# Designing a minibinder for a Helicobacter DUF2190 protein

The target is a DUF2190 family protein from Helicobacter.

Target sequence: MFQDEVRATQALGVAGEPSKAIHSYYNTFAGLASDDNVKFGGFVFSSTDANAKEFEAVGANGGNILGICIKDRAFYGNGVSAAVPKGMPITICNAGNVYIETEKVAKRGQSVEVDTTTGEVTFADAAGANASGWYVVVGNATAAKGVIEISTAKL

Starting minibinder: HDGYMSLEESRRLARMFVDFFLRDDVRRGKISRRKARRIRRKYYRAVRGRRFKDGVEIAESVVDFIRQN

This is the structural model for those sequences.
């Protein structure tokens, strides 16, 4: 009945949530958070530890970009904490549309760049050496801070 | 003091982990839903009395069990 008033003033979405539920191009796979730097809505990387198992993923000091850690409500509930405990299973999205939070200005069409050492995300008009394969679909306009939507589908 | 999680916590996490990885295999088309339910049941039974040290050991146990079944 009165659902319309909530929608008009709310933020774009919650970091780490898929923005589109029905797109067939979504691809996810399971992994294990193996450092203390994994967070929902953050990029995760392969482990550089020589003894690491293939399912291990890290949020910093990583190798290859694996994708974005998305929140699985069945296993993590509805809490607002972004931090993923080390040693817990995670869902990694490497294709689709996801909300992320950023302190930086992001504009539609920019390449999402990620530093695998720090996990820091930046945005560039052209894909560079740190390109993640993700692009900004809905930016944060005039605010440098907020939730944006990114996608592995180029505009 | 022996570096192992309690039996209760080990069971809770092992069940959570196998559910997590089996759902992934079903979603990716690697196994059927029927086969996943069978593997889940077998794994739950296999680890009922087992204590684990950490999540890496649990995940390795799960991945190996799924591959063997």
């Amino acid at each position: 009945m009165f659902q319309d008033e909530v929608r008009a003033t709310q933020a774009l979405g919650v970091a780490g949530e898929p923005s589109k539920a029905i797109h067939s191009y979504y691809n996810t796979f399971a992994g294990l958070a193996s450092d203390d730097n994994v967070k929902f809505g953050g990029f995760v990387f392969s482990s550089t530890d020589a003894n690491a198992k293939e399912f291990e993923a890290v949020g910093a000091n990583g190798g290859n970009i694996l994708g974005i850690c998305i929140k699985d409500r069945a296993f993590y509930g509805n809490g607002v904490s972004a931090a993923v405990p080390k040693g817990m299973p995670i869902t990694i999205c490497n294709a689709g549309n996801v909300y992320i939070e950023t302190e930086k200005v992001a504009k539609r069409g920019q390449s999402v760049e990620v530093d695998t050492t720090t996990g820091e995300v930046t945005f560039a008009d052209a894909a560079g050496a740190n390109a993640s394969g993700w692009y900004v679909v809905v930016g944060n306009a005039t605010a440098a801070k907020g939730v944006i939507e990114i996608s592995t589908a180029k505009l | 003091h022996d570096g192992y999680m309690s039996l209760e916590e080990s069971r809770r996490l092992a069940r959570m982990f196998v559910d997590f990885f089996l759902r992934d295999d079903v979603r990716r088309g690697k196994i059927s839903r029927r086969k996943a339910r069978r593997i889940r049941r077998k794994y739950y039974r296999a680890v009922r009395g087992r204590r684990f040290k950490d999540g890496v050991e649990i995940a390795e146990s799960v991945v190996d069990f799924i591959r063997q079944n």

All structures and shifts in binding described here come from computation, not from experiment.

1. Q: What does Tyr43→Phe do in the binder's second helix? A: Predicted affinity is about the same. Neither ring makes a lasting contact with the target, which probably explains why the hydroxyl is dispensable. The starting design remains the incumbent, the best design so far and the basis for the next variant.

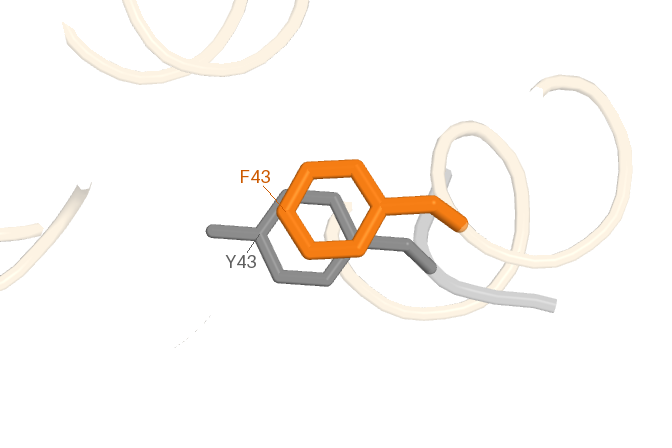
Tyr43→Phe, with the old side chain gray and the new one orange; target residues, blue in other close-ups, are too distant to appear. Dashes in these pictures mark polar contacts in a single prediction; the text counts only contacts that most of the models share.

2. Q: How does Arg23→Trp fare in helix 1? A: It ranks lower and is dropped. Arginine forms a salt bridge with target Asp72 and leans against Phe75. Tryptophan touches both but has no charge to pair with the acid. Binder Met16 and Asp19 also lose hold of target Phe75, so the bulky ring may disturb its neighbors.

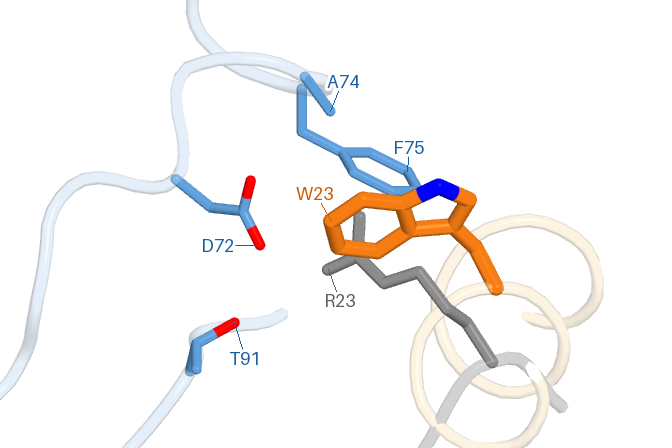
Arg23→Trp beside target Asp72, Ala74, Phe75 and Thr91.

3. Q: What about Arg23→Phe + Asp24→Tyr + Ala59→Leu? A: Predicted affinity is far lower, and the incumbent stays. Phe23 gives up the salt bridge, while Tyr24 trades a hydrogen bond to the backbone of target Ala30 for bonds to Asp72 and Thr91. In helix 3, Leu59 adds contact with target Leu32. The lost polar anchors are plausible causes, though no change is tested alone.

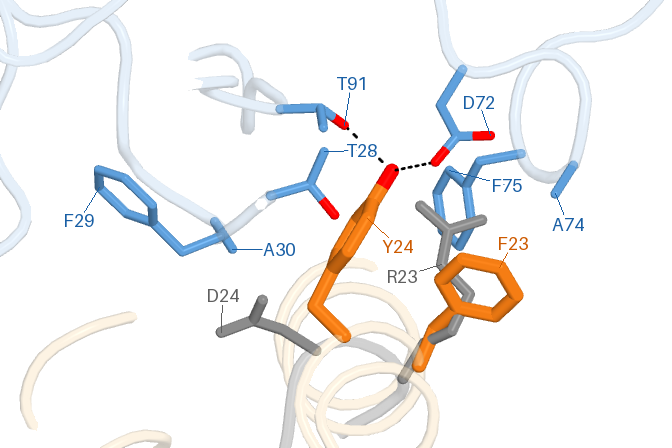
Asp24→Tyr + Arg23→Phe among target Phe29, Ala30, Asp72, Phe75 and Thr91.

4. Q: What happens with Phe17→Leu + Phe20→Ile + Phe21→Tyr in helix 1? A: The variant ranks far lower and is discarded. The original rings cover a largely hydrophobic target surface that includes Ala30, Leu32, Phe55, Phe75 and Pro89. The variant cannot be placed reliably on the target, so poorer coverage of that surface is only a guess.

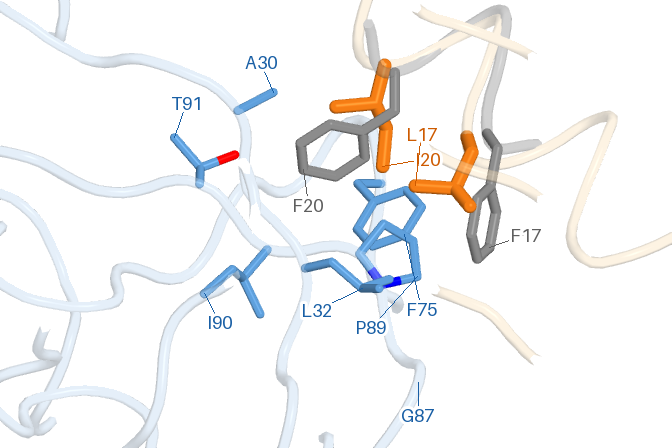
Phe20→Ile + Phe17→Leu with target Ala30, Leu32, Phe75 and Pro89.

5. Q: How does Leu13→Arg + Arg28→Asn + Tyr44→Arg compare? A: It outperforms the incumbent in silico and replaces it. In helix 1, Arg13 keeps leucine's contact with target Met88, and Asn28 exchanges packing against target Phe29 for a hydrogen bond to the Thr28 backbone. Position 44, in helix 2, has no stable contact either way. A short amide suits backbone bonding, but any of these changes could be responsible.

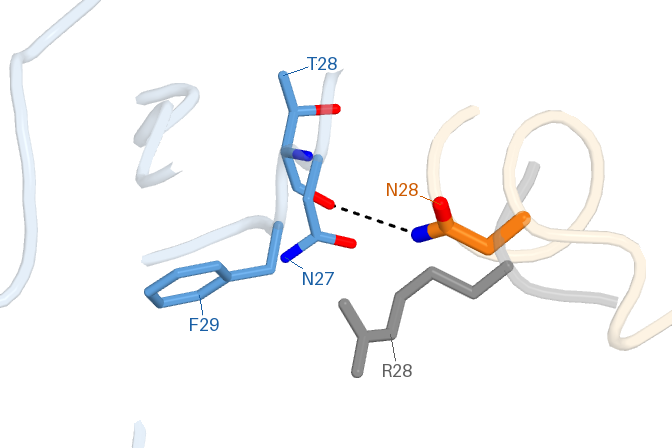
Arg28→Asn next to target Asn27, Thr28 and Phe29.

6. Q: What comes of Arg23→Glu + Val56→Arg? A: The pair is predicted to improve binding and is carried forward. In helix 3, valine touches target Leu32 and Phe55. Arginine keeps Leu32 and adds a salt bridge to target Glu56 and a hydrogen bond to the Asn51 backbone, a likely source of the gain. Glu23 has no steady partner, but binder Arg27 takes over the bridge to target Asp72.

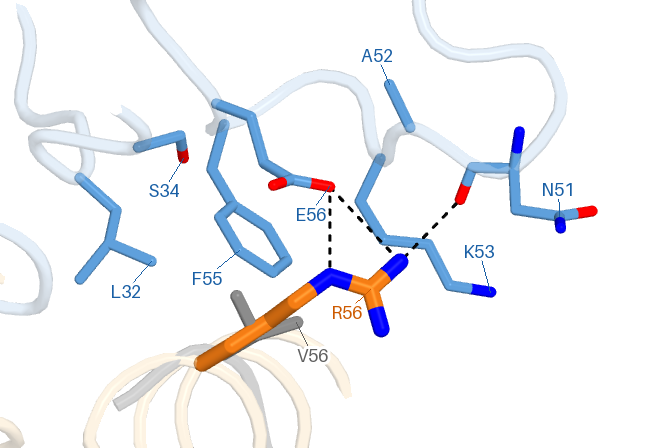
Val56→Arg near target Leu32, Asn51, Phe55 and Glu56.

7. Q: Where does Arg56→Tyr rank? A: Lower, so arginine stays. Tyrosine lies against target Leu32, Ser34, Glu56 and Lys86 and bonds to the Ser34 backbone, but it loses the salt bridge and the bond to target Asn51. Charge pairing seems to be worth more here than broader packing.

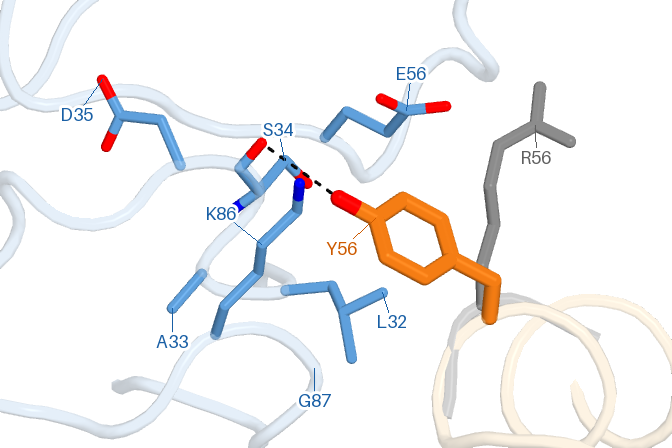
Arg56→Tyr with target Leu32, Ser34, Glu56 and Lys86.

8. Q: What is the effect of Asn28→Gln + Arg56→Val + Ser61→Ala? A: The set is predicted to impair binding and is not kept. The longer Gln28 only grazes target Thr28, losing the backbone bond. Val56 meets target Leu32 and Phe55 but cannot make arginine's polar links, and position 61 in helix 3 stays out of contact. The losses at either 28 or 56 could explain the result.

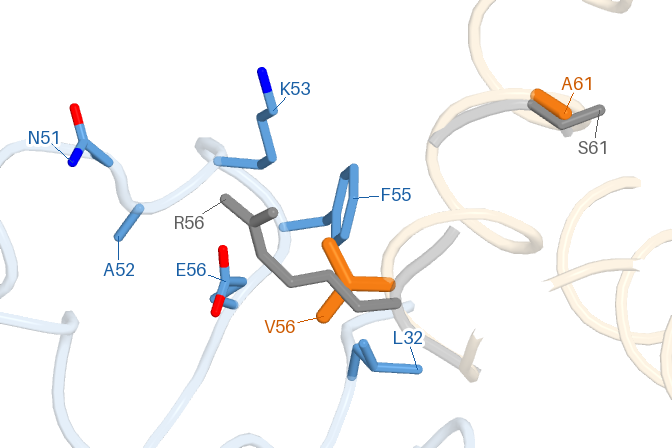
Arg56→Val + Ser61→Ala with target Leu32, Asn51, Phe55 and Glu56.

9. Q: And Glu23→Arg + Tyr43→Phe + Arg56→Val? A: This variant underperforms in silico, leaving the incumbent in place. Arg23 regains target Asp72 and Phe75 and bonds to Thr91, while binder Arg27 loses its own salt bridge. Phe43 remains clear of the target. The restored contacts at 23 apparently fail to make up for the polar links that valine again gives up.

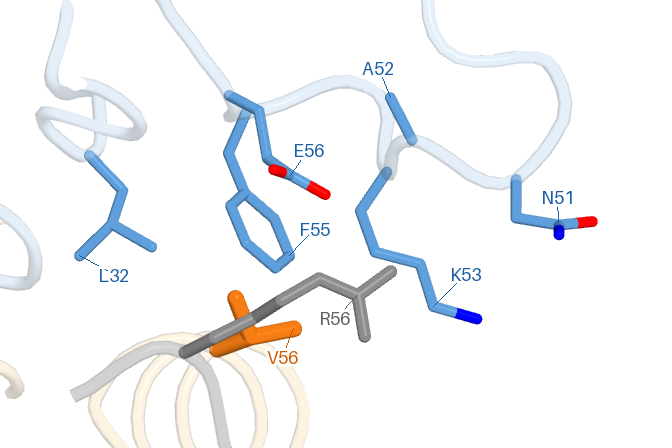
Arg56→Val facing target Leu32, Asn51, Phe55 and Glu56.

10. Q: How does Met16→Lys + Phe21→Ser + Val63→Leu do? A: It is predicted to be very harmful and is rejected. Lys16 keeps target Pro89 but loses Phe75 and Met88, Ser21 hardly reaches target Ala30, and Leu63 still meets target Phe55. Binder Phe20 and Asp24 also lose their packing and backbone bond, respectively, at target Ala30, suggesting that helix 1 sits less snugly.

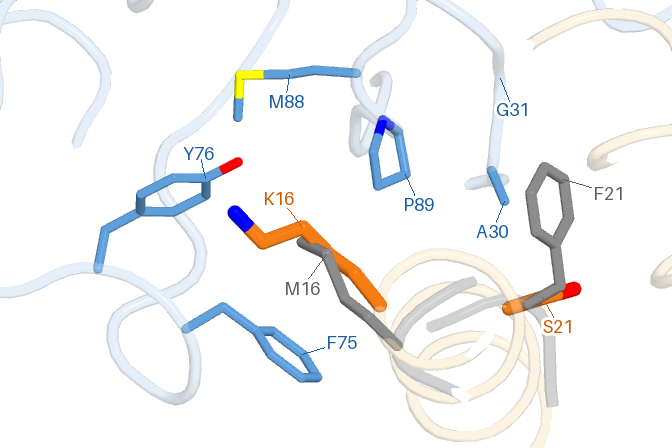
Met16→Lys + Phe21→Ser with target Ala30, Gly31, Phe75, Met88 and Pro89.

11. Q: What does Phe20→Leu do alone? A: Predicted affinity is lower, so phenylalanine remains. Leucine retains target Ala30, Phe75, Pro89 and Ile90 but no longer reaches Thr91. It is still hydrophobic, which suggests that this site favors the reach or flat shape of a ring.

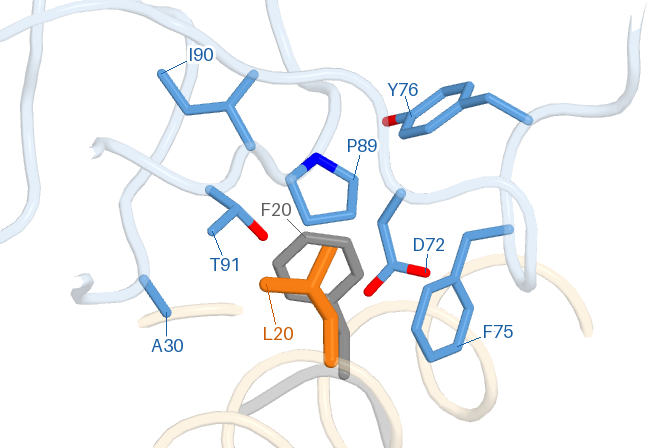
Phe20→Leu amid target Ala30, Phe75, Pro89, Ile90 and Thr91.

12. Q: What follows from Arg27→Thr in helix 1? A: The change is predicted to be harmful and is left out. Arginine bridges to target Asp72, whereas the short, neutral threonine finds no lasting partner. Losing that charge pair is the simplest explanation.

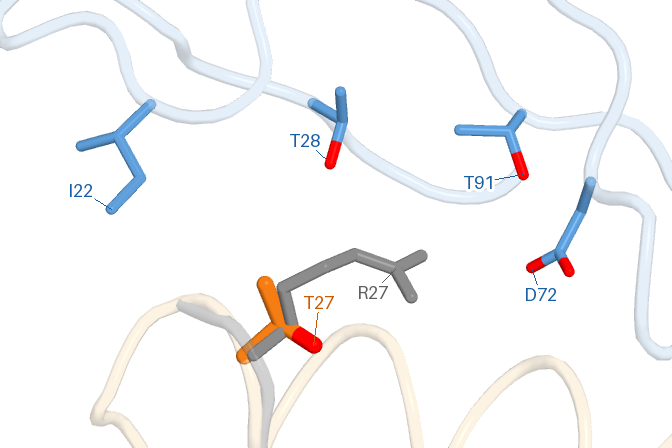
Arg27→Thr near target Thr28, Asp72 and Thr91.

13. Q: How does Phe17→Tyr + Phe20→His turn out? A: It ranks about level, and the incumbent is retained. Tyr17 keeps target Leu32 and Pro89 and adds a hydrogen bond to the Gly87 backbone. His20 gives up packing against target Phe75 and Thr91 but bonds to the Ile90 backbone. The new bonds may offset the lost packing.

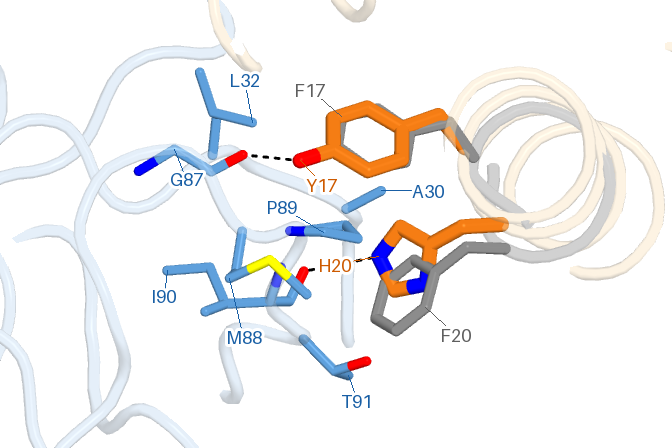
Phe20→His + Phe17→Tyr with target Ala30, Leu32, Gly87, Pro89 and Ile90.

14. Q: What about Phe21→His? A: Predicted affinity is far lower, and Phe21 stays. Histidine touches target Ala30 but loses Gly31. As in the variant containing Ser21, binder Phe20 pulls away from target Ala30, and binder Asp24 loses its backbone bond there. A large nonpolar ring at 21 appears to help seat this stretch of helix.

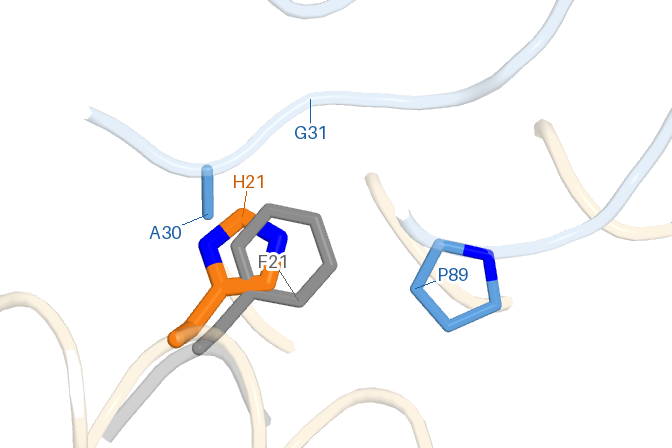
Phe21→His beside target Ala30, Gly31 and Pro89.

15. Q: What does Glu60→Tyr do in helix 3? A: The variant ranks higher and becomes the incumbent. Tyrosine forfeits the salt bridge to target Lys53 but still rests against Lys53 and Phe55, adding packing and a hydrogen bond with target Glu56. Binder Arg56 gains a bridge to target Asp49, while binder Arg27 loses its bridge to target Asp72. A neutral ring may suit the acidic surroundings of position 60 better than another carboxylate.

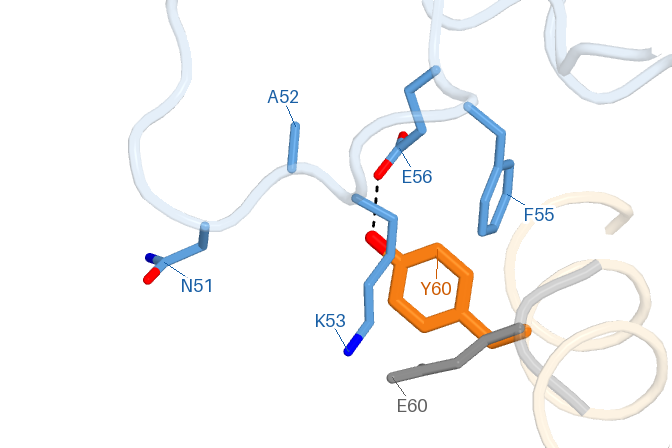
Glu60→Tyr against target Lys53, Phe55 and Glu56.

16. Q: How does Phe20→His + Tyr60→Glu compare? A: It underperforms in silico and is set aside. Glu60 recovers the bridge to target Lys53 but loses target Glu56. His20 loses target Ala30 and Thr91 and makes no backbone bond this time. Undoing the helpful tyrosine probably contributes, and histidine's share is unclear.

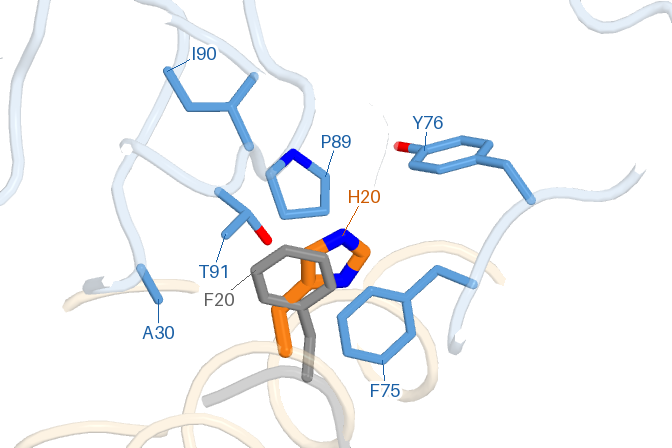
Phe20→His among target Ala30, Phe75, Pro89, Ile90 and Thr91.

17. Q: What happens with Arg13→Met + Tyr60→Glu? A: The pair is predicted to impair binding, so the incumbent stands. Met13 settles against target Met88, which arginine only brushes. Glu60 again trades target Glu56 for the Lys53 bridge, and binder Arg56 loses target Asp49. The added packing at 13 seems insufficient to compensate.

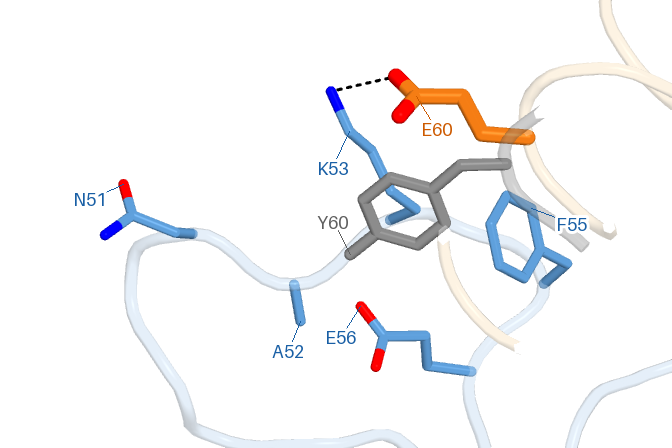
Tyr60→Glu near target Lys53, Phe55 and Glu56.

The best design overall is variant 15, which carries Leu13→Arg + Arg23→Glu + Arg28→Asn + Tyr44→Arg + Val56→Arg + Glu60→Tyr. It ranks far higher than the start, and its interface is predicted with confidence.

Final sequence: HDGYMSLEESRRRARMFVDFFLEDDVRNGKISRRKARRIRRKYRRAVRGRRFKDGREIAYSVVDFIRQN

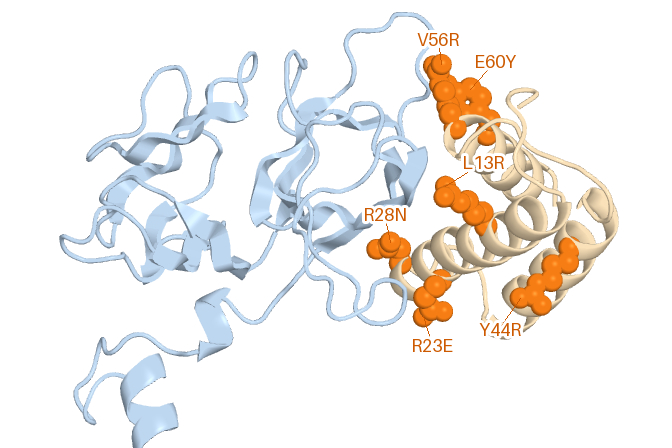
The final complex, with the target pale blue, the binder pale orange and side chains that differ from the start as orange spheres.

What does this target want from a binder? On helix 1, the predictions favor a hydrophobic face of Met16, Phe17, Phe20 and Phe21 over target Ala30, Phe75 and Pro89, with single changes supporting phenylalanine at 20 and especially 21. Beside it, the short polar Asp24 and Asn28 bond to the target's backbone, although neither is tested alone. Arginine is preferred to threonine at 27, where it can reach target Asp72 or, in the final design, Thr28.

On helix 3, the predictions favor side chains that combine packing with polar bonds. Arg56 lies on target Leu32 and pairs with Asp49 and Glu56, while Tyr60 covers target Lys53 and Phe55 and bonds to the same Glu56. Binder Val63 and Arg67 extend this face to target Phe55 and Glu54.

The predictions argue against smaller polar residues at binder position 21, leucine at 20, tryptophan at 23, valine or tyrosine at 56, and glutamate at 60. Extra contact alone does not ensure higher predicted affinity, particularly when it costs a well-placed polar bond.